# Substitutions in a minibinder against a Streptomycetaceae GIY-YIG domain-containing protein

The target is a GIY-YIG domain-containing protein from Streptomycetaceae.

Target sequence: MTPIPVRLSPSLVRTLIPPQRIGTYVLYSEDGHPTYVGRSDTDIRRRLLRHCSDRRADYFTYDVHHSAASAYMVECALFHLLTPDASNRIHPARPEGHPIPCTFCLPQQQAARRDRVYAAQEHVWPATTKD

Starting binder sequence: MEKRPAEILSAEVIDEGESARIAIRFRDNYGRIRDINMVGPKSAATERHFEEIKDTVARRILVSFR

Predicted structure:
């Protein structure tokens, strides 16, 4: 099922999301532009309720994950895909005690450390039509 | 200004021995073809996690590139 953006309101967050779940989310502006990617290793519902209070976003999508490792990898992927000027933003924090770095940040660092196991790449091709 | 809806062209988890690769190809809302490859080590927990990551990222692409 393709997720549909939900208005970021306390009542909808409480209705849709059970407490104390690990998850990832994306926040969107009124025009539907993604503006923030986040994760909670403990309680995504609480995290999204906090975002309702700060009133910086209009909609959200989310997923529940069974582990912090999965959530971290999803958060990293979405951060790099949806916030392409990431050099000016705070990168997702690694889970406590987790040695695995973000695979999208590290092509140069992985080459320097000679660790190729967590390689990630994005290739963008030009638009194929111009109208 | 109108944009085209994003489209997932392919999404799969590929077994590469000691690692698995998540490969997603999609057309974004400006018509550009984008390829994403994410490689990580296999473990009993991470194999199931790789399928979850693939599905989650694909869903978010469709919503976020509007």
């Amino acid at each position: 099922m393709t997720p549909i953006p939900v208005r970021l309101s306390p009542s909808l967050v409480r209705t849709l999301i059970p407490p104390q779940r690990i998850g990832t989310y994306v926040l969107y502006s009124e025009d539907g532009h993604p503006t923030y990617v986040g994760r909670s290793d403990t309680d995504i519902r609480r995290r999204l309720l906090r975002h309702c209070s700060d009133r910086r976003a209009d909609y959200f999508t989310y997923d529940v994950h069974h582990s912090a490792a999965s959530a971290y990898m999803v958060e990293c992927a979405l951060f790099h895909l949806l916030t392409p000027d990431a050099s000016n933003r705070i990168h997702p924090a690694r889970p406590e005690g987790h040695p695995i770095p973000c695979t999208f940040c590290l092509p140069q660092q992985q080459a320097a450390r000679r660790d190729r196991v967590y390689a990630a790449q994005e290739h963008v091709w030009p638009a194929t039509t111009k109208d | 200004m109108e944009k085209r809806p994003a489209e997932i062209l392919s999404a799969e988890v590929i077994d590469e021995g000691e690692s698995a690769r998540i490969a997603i190809r999609f057309r974004d809302n400006y018509g550009r073809i984008r390829d994403i490859n994410m490689v990580g080590p296999k473990s009993a927990a991470t194999e199931r996690h790789f399928e979850e990551i693939k599905d989650t990222v694909a869903r978010r692409i469709l919503v976020s590139f509007r």

All structures and binding effects described here are computational predictions, not laboratory measurements.

## Variant 1

The starting binder receives p.Gly40Val and p.His49Asp. Gly40 has no steady contact, while helix residue His49 touches target His66 and hydrogen-bonds to Ser70. With both substitutions, predicted binding rises sharply, and this variant becomes the baseline.

In a shifted pose, Val40 reaches from the third strand to target Met73, and Asp49 hydrogen-bonds to target His66 and Ser67. Added hydrophobic packing and a better polar match may both contribute.

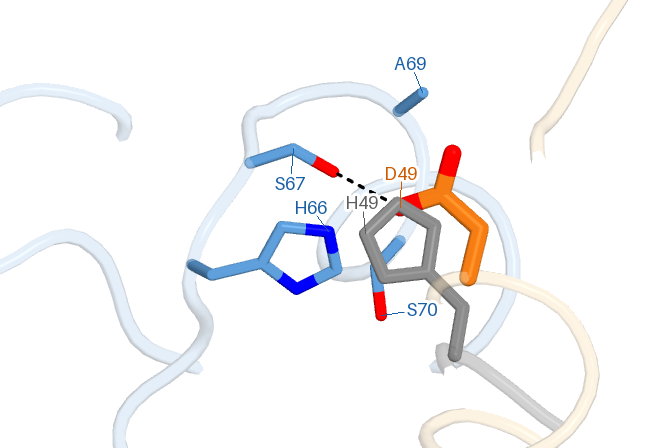
Close-up of p.His49Asp (old side chain gray, new orange) with target His66, Ser67 and Ser70 (blue). Here and below, any dashes link polar atoms that lie close in one sampled model; the text follows the consensus of the predictions, so the two can differ.

## Variant 2

Here p.Arg34Tyr and p.Arg60Tyr replace two arginines. Arg34 touches target Ala120; helix residue Arg60 hydrogen-bonds to target Thr61 and forms a salt bridge with Asp63. The mutant's predicted binding is greatly diminished.

Tyr34 meets target Ala119 and His123. Tyr60 hydrogen-bonds to target Thr61 and Asp63 but cannot pair charges, a plausible cost.

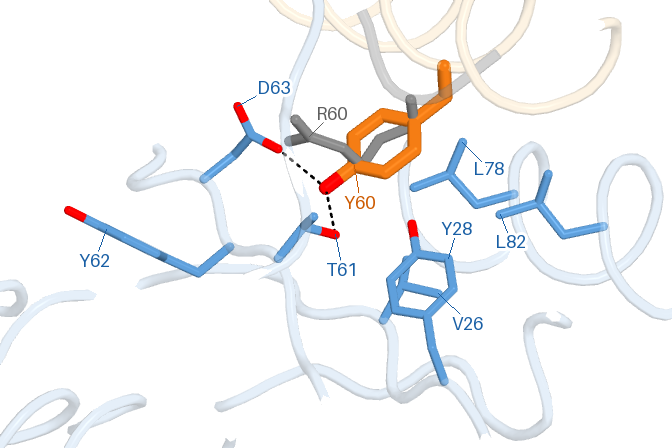
Close-up of p.Arg60Tyr with target Thr61, Asp63 and Leu78.

## Variant 3

In the third strand, p.Arg32Tyr and p.Pro41Leu alter residues touching target Glu122 and Ile100, respectively. Following these substitutions, the modelled complex shows severely impaired binding.

Tyr32 has no steady partner, and Leu41 keeps its contact. Neighboring Val40 leaves target Met73, so losing proline may disturb the strand.

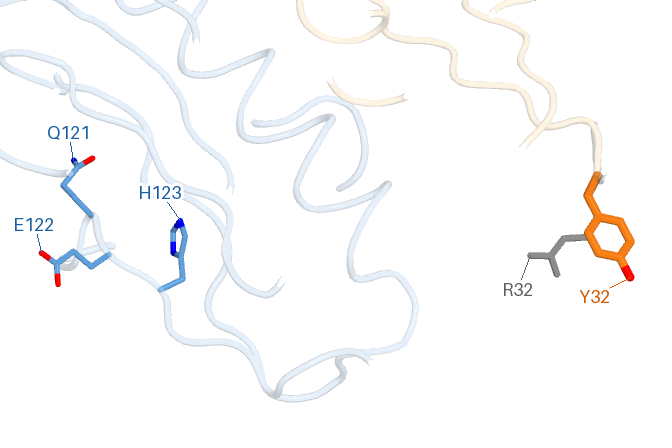
Close-up of p.Arg32Tyr with target Gln121, Glu122 and His123.

## Variant 4

The helix substitutions p.Arg48Ala and p.Arg59Lys affect, respectively, a contact with target His66 and a salt bridge to Asp63. The target is expected to find this an essentially unchanged partner, and the baseline stays.

Ala48 only grazes target His66. Lys59 retains the bridge, suggesting that either positive side chain serves.

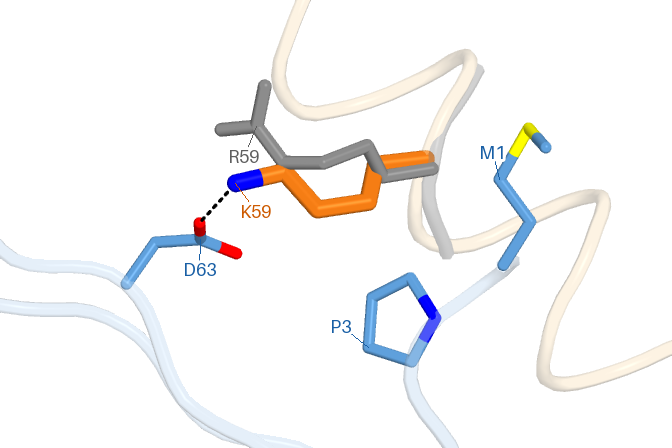
Close-up of p.Arg59Lys with target Pro3 and Asp63.

## Variant 5

This variant combines p.Asp49Leu and p.Phe65Leu. Asp49 hydrogen-bonds to target His66 and Ser67, and loop residue Phe65 covers target Leu81 and Leu82. So modified, the binder is predicted to bind far less readily.

Leu49 touches only target Ser70, and Leu65 only target Leu82. Leucine's inability to form side-chain hydrogen bonds probably contributes.

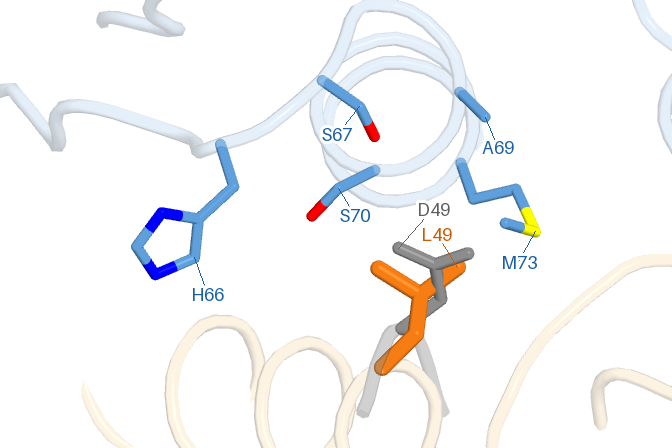
Close-up of p.Asp49Leu with target His66, Ser67 and Ser70.

## Variant 6

The pair p.Arg34Glu and p.Asp49Thr changes the residues contacting target Ala120 and the His66–Ser67 loop, respectively. If both are made, predicted binding drops steeply.

The binder cannot be placed reliably, so contacts offer no explanation.

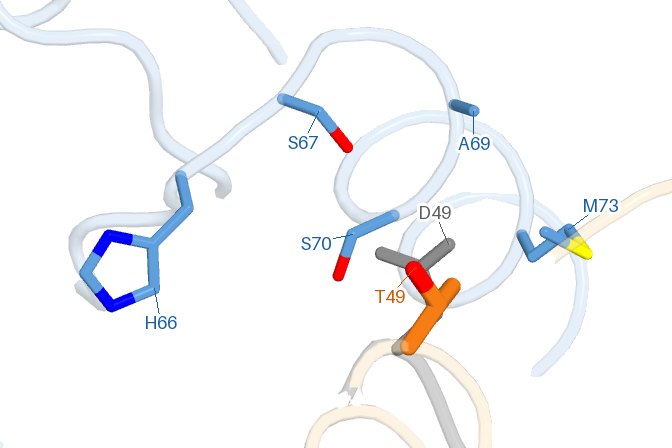
Close-up of p.Asp49Thr with target His66, Ser67 and Ser70.

## Variant 7

The substitutions are p.Ile36Leu and p.Ser64Ile. Strand residue Ile36 lies against target Leu81 and Phe104; Ser64, ending the helix, hydrogen-bonds to target Tyr28 and touches Leu82. The mutant's predicted binding is enhanced, making it the baseline.

Leu36 keeps target Leu81, and Ile64 keeps target Leu82 but gives up the hydrogen bond. The pose shifts, bringing binder Val57 onto target Ala77 and releasing target Glu122 and Trp125. A nonpolar residue 64 may suit this leucine-rich target helix, although neither substitution is isolated.

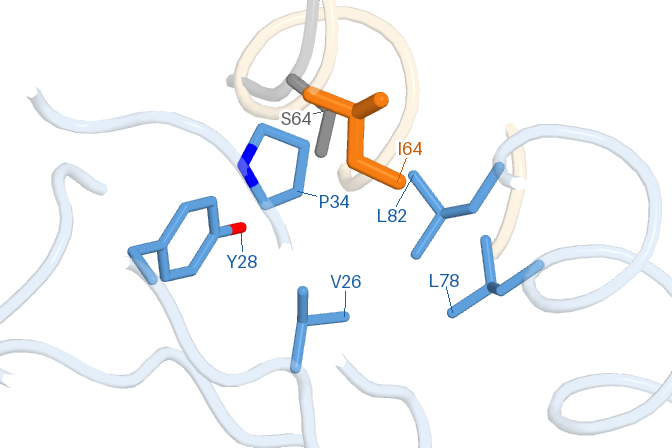
Close-up of p.Ser64Ile with target Tyr28, Leu78 and Leu82.

## Variant 8

Here p.Met38Phe accompanies p.Asp49Leu. Strand residue Met38 rests on target Met73, Ala77 and Phe104, while Asp49 bonds to the target's His66–Ser67 loop. Following these changes, the complex shows greatly impaired binding in the model.

Phe38 loses target Met73, and Leu49 again loses both hydrogen bonds. The resemblance to variant 5 points toward position 49 without clearing the phenylalanine.

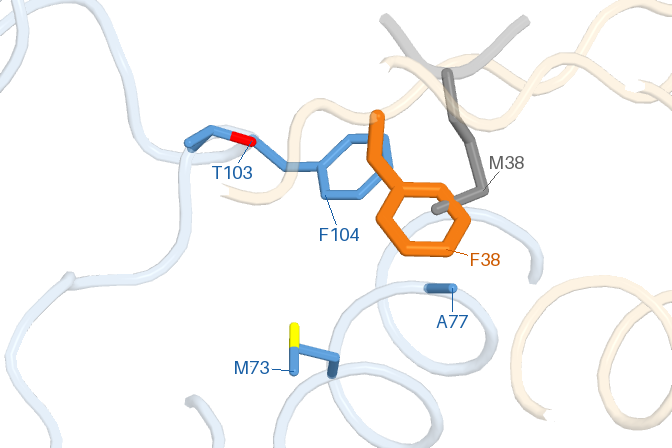
Close-up of p.Met38Phe with target Met73, Ala77 and Phe104.

## Variant 9

This variant carries p.Val39Asn and p.Ile53Trp. Val39 brushes target Thr103, and helix residue Ile53 sits against target Ser70, Met73 and Val74. The target is predicted to find this a much looser partner.

Asn39 remains marginal. Trp53 adds a hydrogen bond to target Ser70, but binder Val40 and Ala45 lose target Met73, suggesting that the bulky ring disrupts nearby packing.

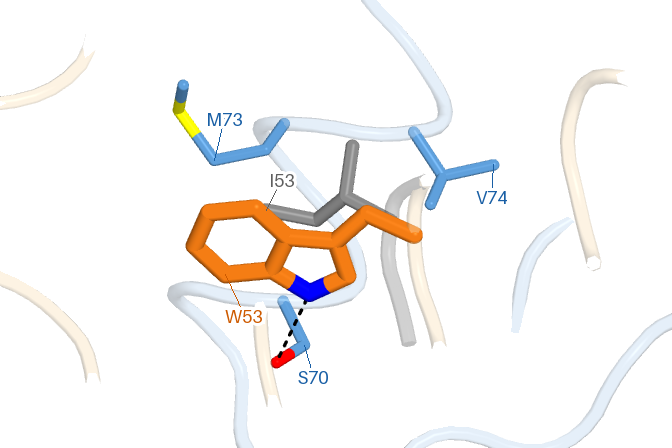
Close-up of p.Ile53Trp with target Ser70, Met73 and Val74.

## Variant 10

The substitutions p.Arg48Leu and p.Arg60Ser remove one arginine touching target His66 and another engaging target Thr61, Asp63 and Leu78. Thus altered, the binder is expected to bind less readily.

Leu48 moves to target Ala69, and Ser60 retains only target Leu78. Since position 48 tolerates alanine, losing Arg60's salt bridge and hydrogen bond is the likelier cause.

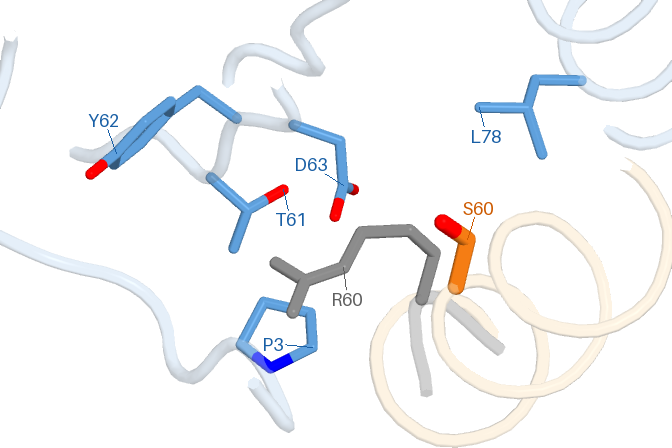
Close-up of p.Arg60Ser with target Thr61, Asp63 and Leu78.

## Variant 11

Here p.Arg48Glu reverses a charge beside target His66, and p.Ile53Ala shortens a side chain touching target Ser70, Met73 and Val74. With both made, predicted binding stays about level, and neither is retained.

Glu48 still touches target His66, while Ala53 keeps only target Met73. Neither the positive charge nor isoleucine's bulk appears essential.

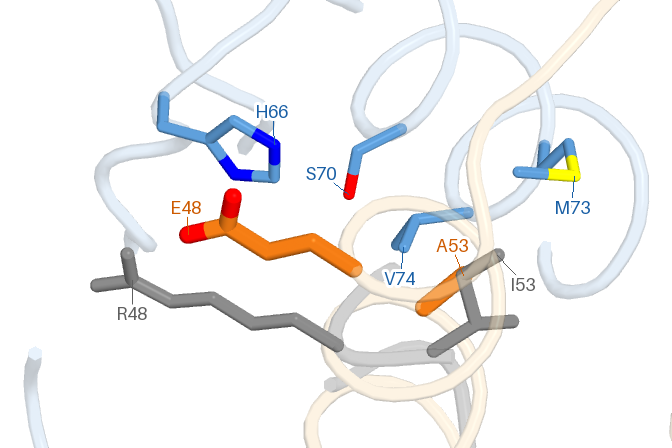
Close-up of p.Ile53Ala and p.Arg48Glu with target His66, Ser70, Met73 and Val74.

## Variant 12

This variant pairs p.Ser19Asn, at a second-strand site without steady contacts, with p.Ile53Ala, facing target Ser70, Met73 and Val74. The mutant's predicted binding is roughly preserved, and the baseline stands.

Asn19 finds no partner. Ala53 again keeps only target Met73, which binder Phe50 now also reaches, perhaps compensating.

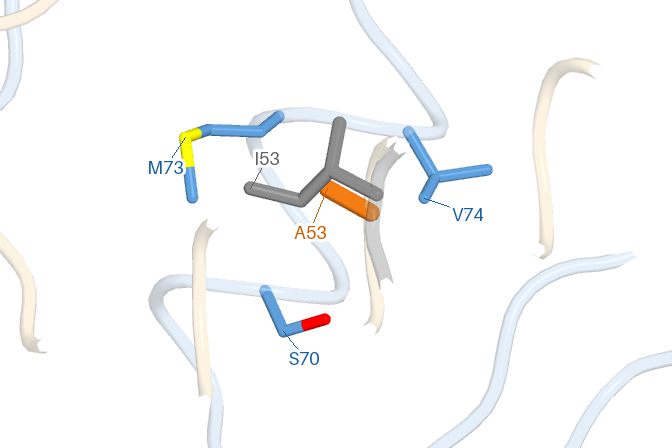
Close-up of p.Ile53Ala with target Ser70, Met73 and Val74.

## Variant 13

The strands receive p.Glu16Gln and p.Val39Ile. Glu16 lacks a steady contact, and Val39 skims target Thr103. Following these substitutions, the complex shows essentially unchanged computed binding, and neither is kept.

Both new residues remain peripheral, which probably explains the tolerance.

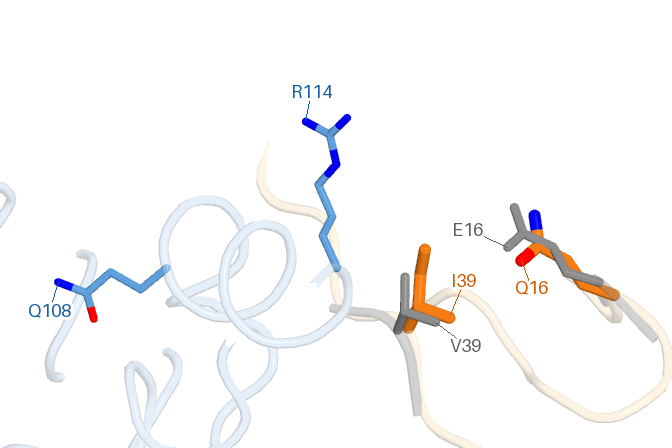
Close-up of p.Val39Ile and p.Glu16Gln with target Gln108 and Arg114.

## Variant 14

Here p.Asp49Lys replaces the hydrogen-bond partner of target His66 and Ser67, and p.Ile53Val trims the residue against target Ser70, Met73 and Val74. The target is expected to find this a looser partner.

Val53 keeps all three contacts, whereas Lys49 scarcely reaches target Ser67 and Ser70. Lysine's charged amine cannot accept hydrogen bonds, a likely reason for the loss.

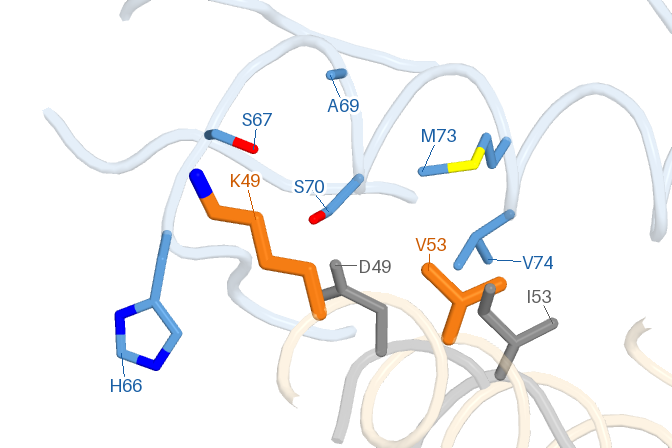
Close-up of p.Ile53Val and p.Asp49Lys with target His66, Ser67, Ser70 and Met73.

## Variant 15

The second strand receives p.Ser19Trp and p.Phe26Met. Ser19 has no stable partner, while Phe26 leans on target Leu81. Carrying both, the binder is predicted to bind less readily.

Neither new residue holds a contact, and binder Leu36 also leaves target Leu81. Reduced cover of that hydrophobic side chain may be responsible.

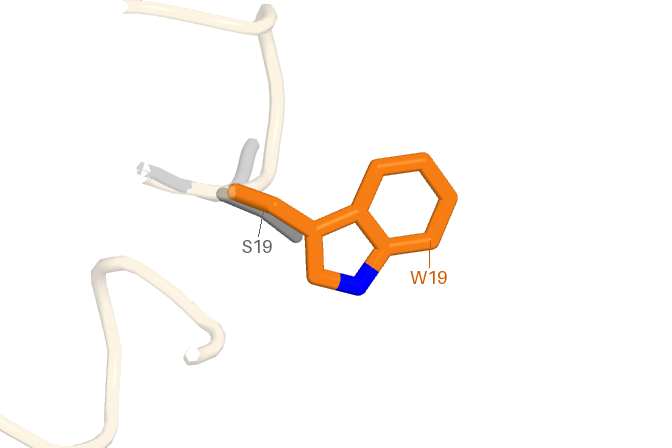
Close-up of p.Ser19Trp, with the old binder laid onto the new pose and no target residue near enough to draw.

## Variant 16

The pair p.Asp49Tyr and p.Ile53Trp puts aromatic rings at sites contacting the target's His66–Ser67 loop and its Ser70, Met73 and Val74 patch. If both are made, predicted binding falls sharply.

Tyr49 only brushes target Ser70, to which Trp53 hydrogen-bonds, and binder Glu52 loses its bond to target His65. Lost loop bonds and crowding may combine.

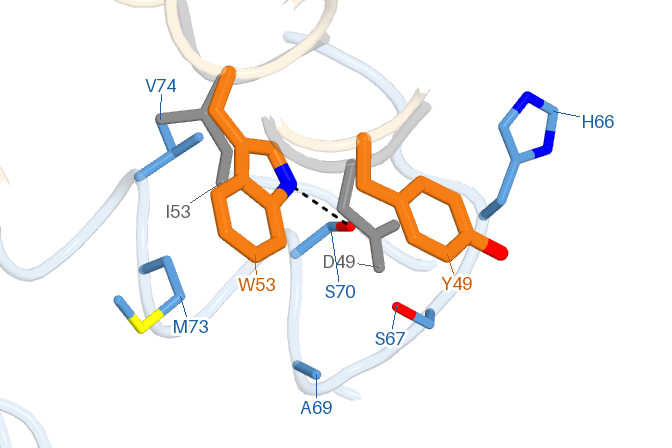
Close-up of p.Ile53Trp and p.Asp49Tyr with target His66, Ser67, Ser70 and Met73.

## Variant 17

This variant combines p.Met38Glu and p.Ile53Val. Met38 touches target Met73, Ala77 and Phe104; Ile53 touches target Ser70, Met73 and Val74. The mutant's modelled binding is approximately preserved, leaving the baseline in place.

Val53 retains its contacts, and Glu38 keeps target Met73 and Phe104, perhaps because its methylene groups partly mimic methionine.

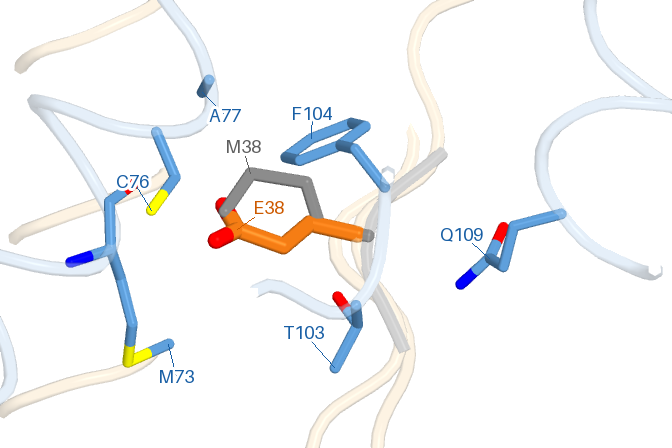
Close-up of p.Met38Glu with target Met73, Ala77 and Phe104, the old binder laid onto the new pose.

## Variant 18

Near the C-terminus, p.Ile64Glu and p.Arg66Lys change residues touching target Leu82 and Pro5, respectively. Following these substitutions, the predicted complex shows impaired binding.

Glu64 hydrogen-bonds to target Tyr28 and still meets Leu82, while Lys66 merely grazes target Pro3 and Ile4. A charge on this nonpolar surface, or lost packing on target Pro5, may outweigh the new bond.

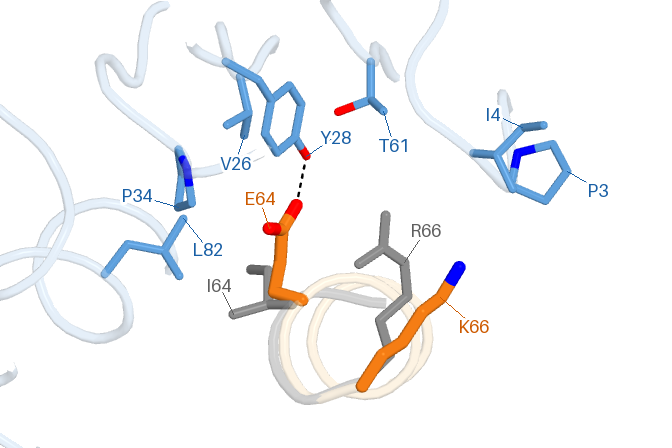
Close-up of p.Ile64Glu and p.Arg66Lys with target Pro3, Ile4, Tyr28 and Leu82, the old binder laid onto the new pose.

## Variant 19

Here p.Ser19Asp alters a residue without steady contacts, and p.Asp49His returns the partner of target His66 and Ser67 to its starting identity. So changed, the binder is expected to bind less readily.

Asp19 hardly reaches target Arg113 and Arg116. His49 touches target His66 but makes neither hydrogen bond, again suggesting a preference for aspartate.

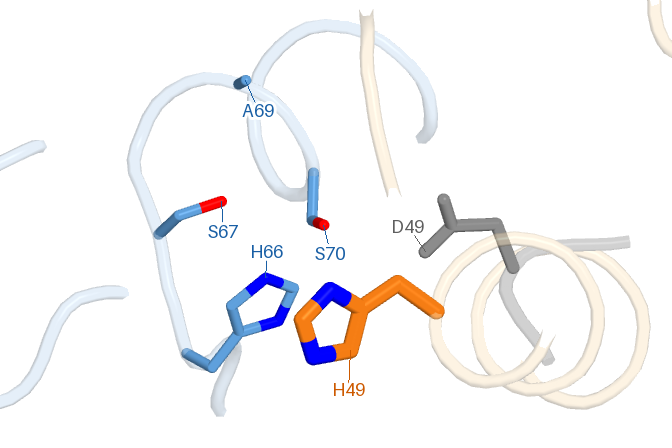
Close-up of p.Asp49His with target His66, Ser67 and Ser70.

## Final design and target preferences

Variant 7 is the best overall, with far better predicted binding than the start. It carries p.Ile36Leu, p.Gly40Val, p.His49Asp and p.Ser64Ile.

Final binder sequence: MEKRPAEILSAEVIDEGESARIAIRFRDNYGRIRDLNMVVPKSAATERDFEEIKDTVARRILVIFR

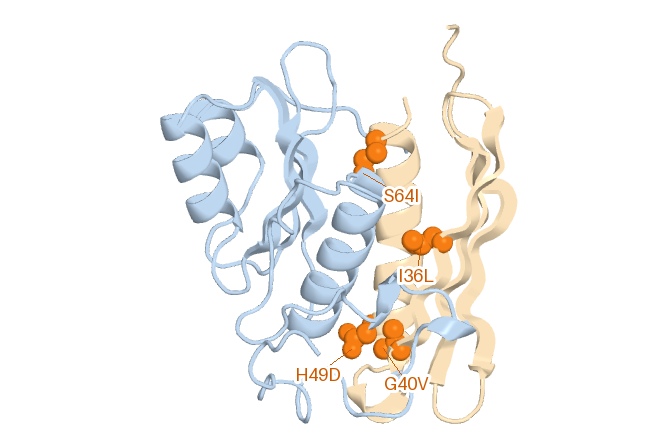
The final complex, with the target pale blue, the binder pale orange and side chains differing from the start as orange spheres.

The predictions favor two polar anchors on the binder helix: Asp49, hydrogen-bonding to target His66 and Ser67, and Arg60, engaging target Thr61 and Asp63. Every variant replacing either fares worse, although each includes a second substitution. Binder Glu52 adds hydrogen bonds around target His65, and either arginine or lysine at position 59 pairs with target Asp63.

They also favor nonpolar cover along the target helix: binder Val40 on target Met73, Val57 on Val74 and Ala77, Phe26, Leu36 and Ile61 on Leu81, and Ile64 on Leu82. Binder position 53 accepts small or medium aliphatic residues, position 48 tolerates alanine or glutamate, and position 38 tolerates glutamate. Within the limits of paired substitutions, the predictions argue against removing either anchor, placing tryptophan at 53, giving up the ring at 26, or introducing a negative charge at 64.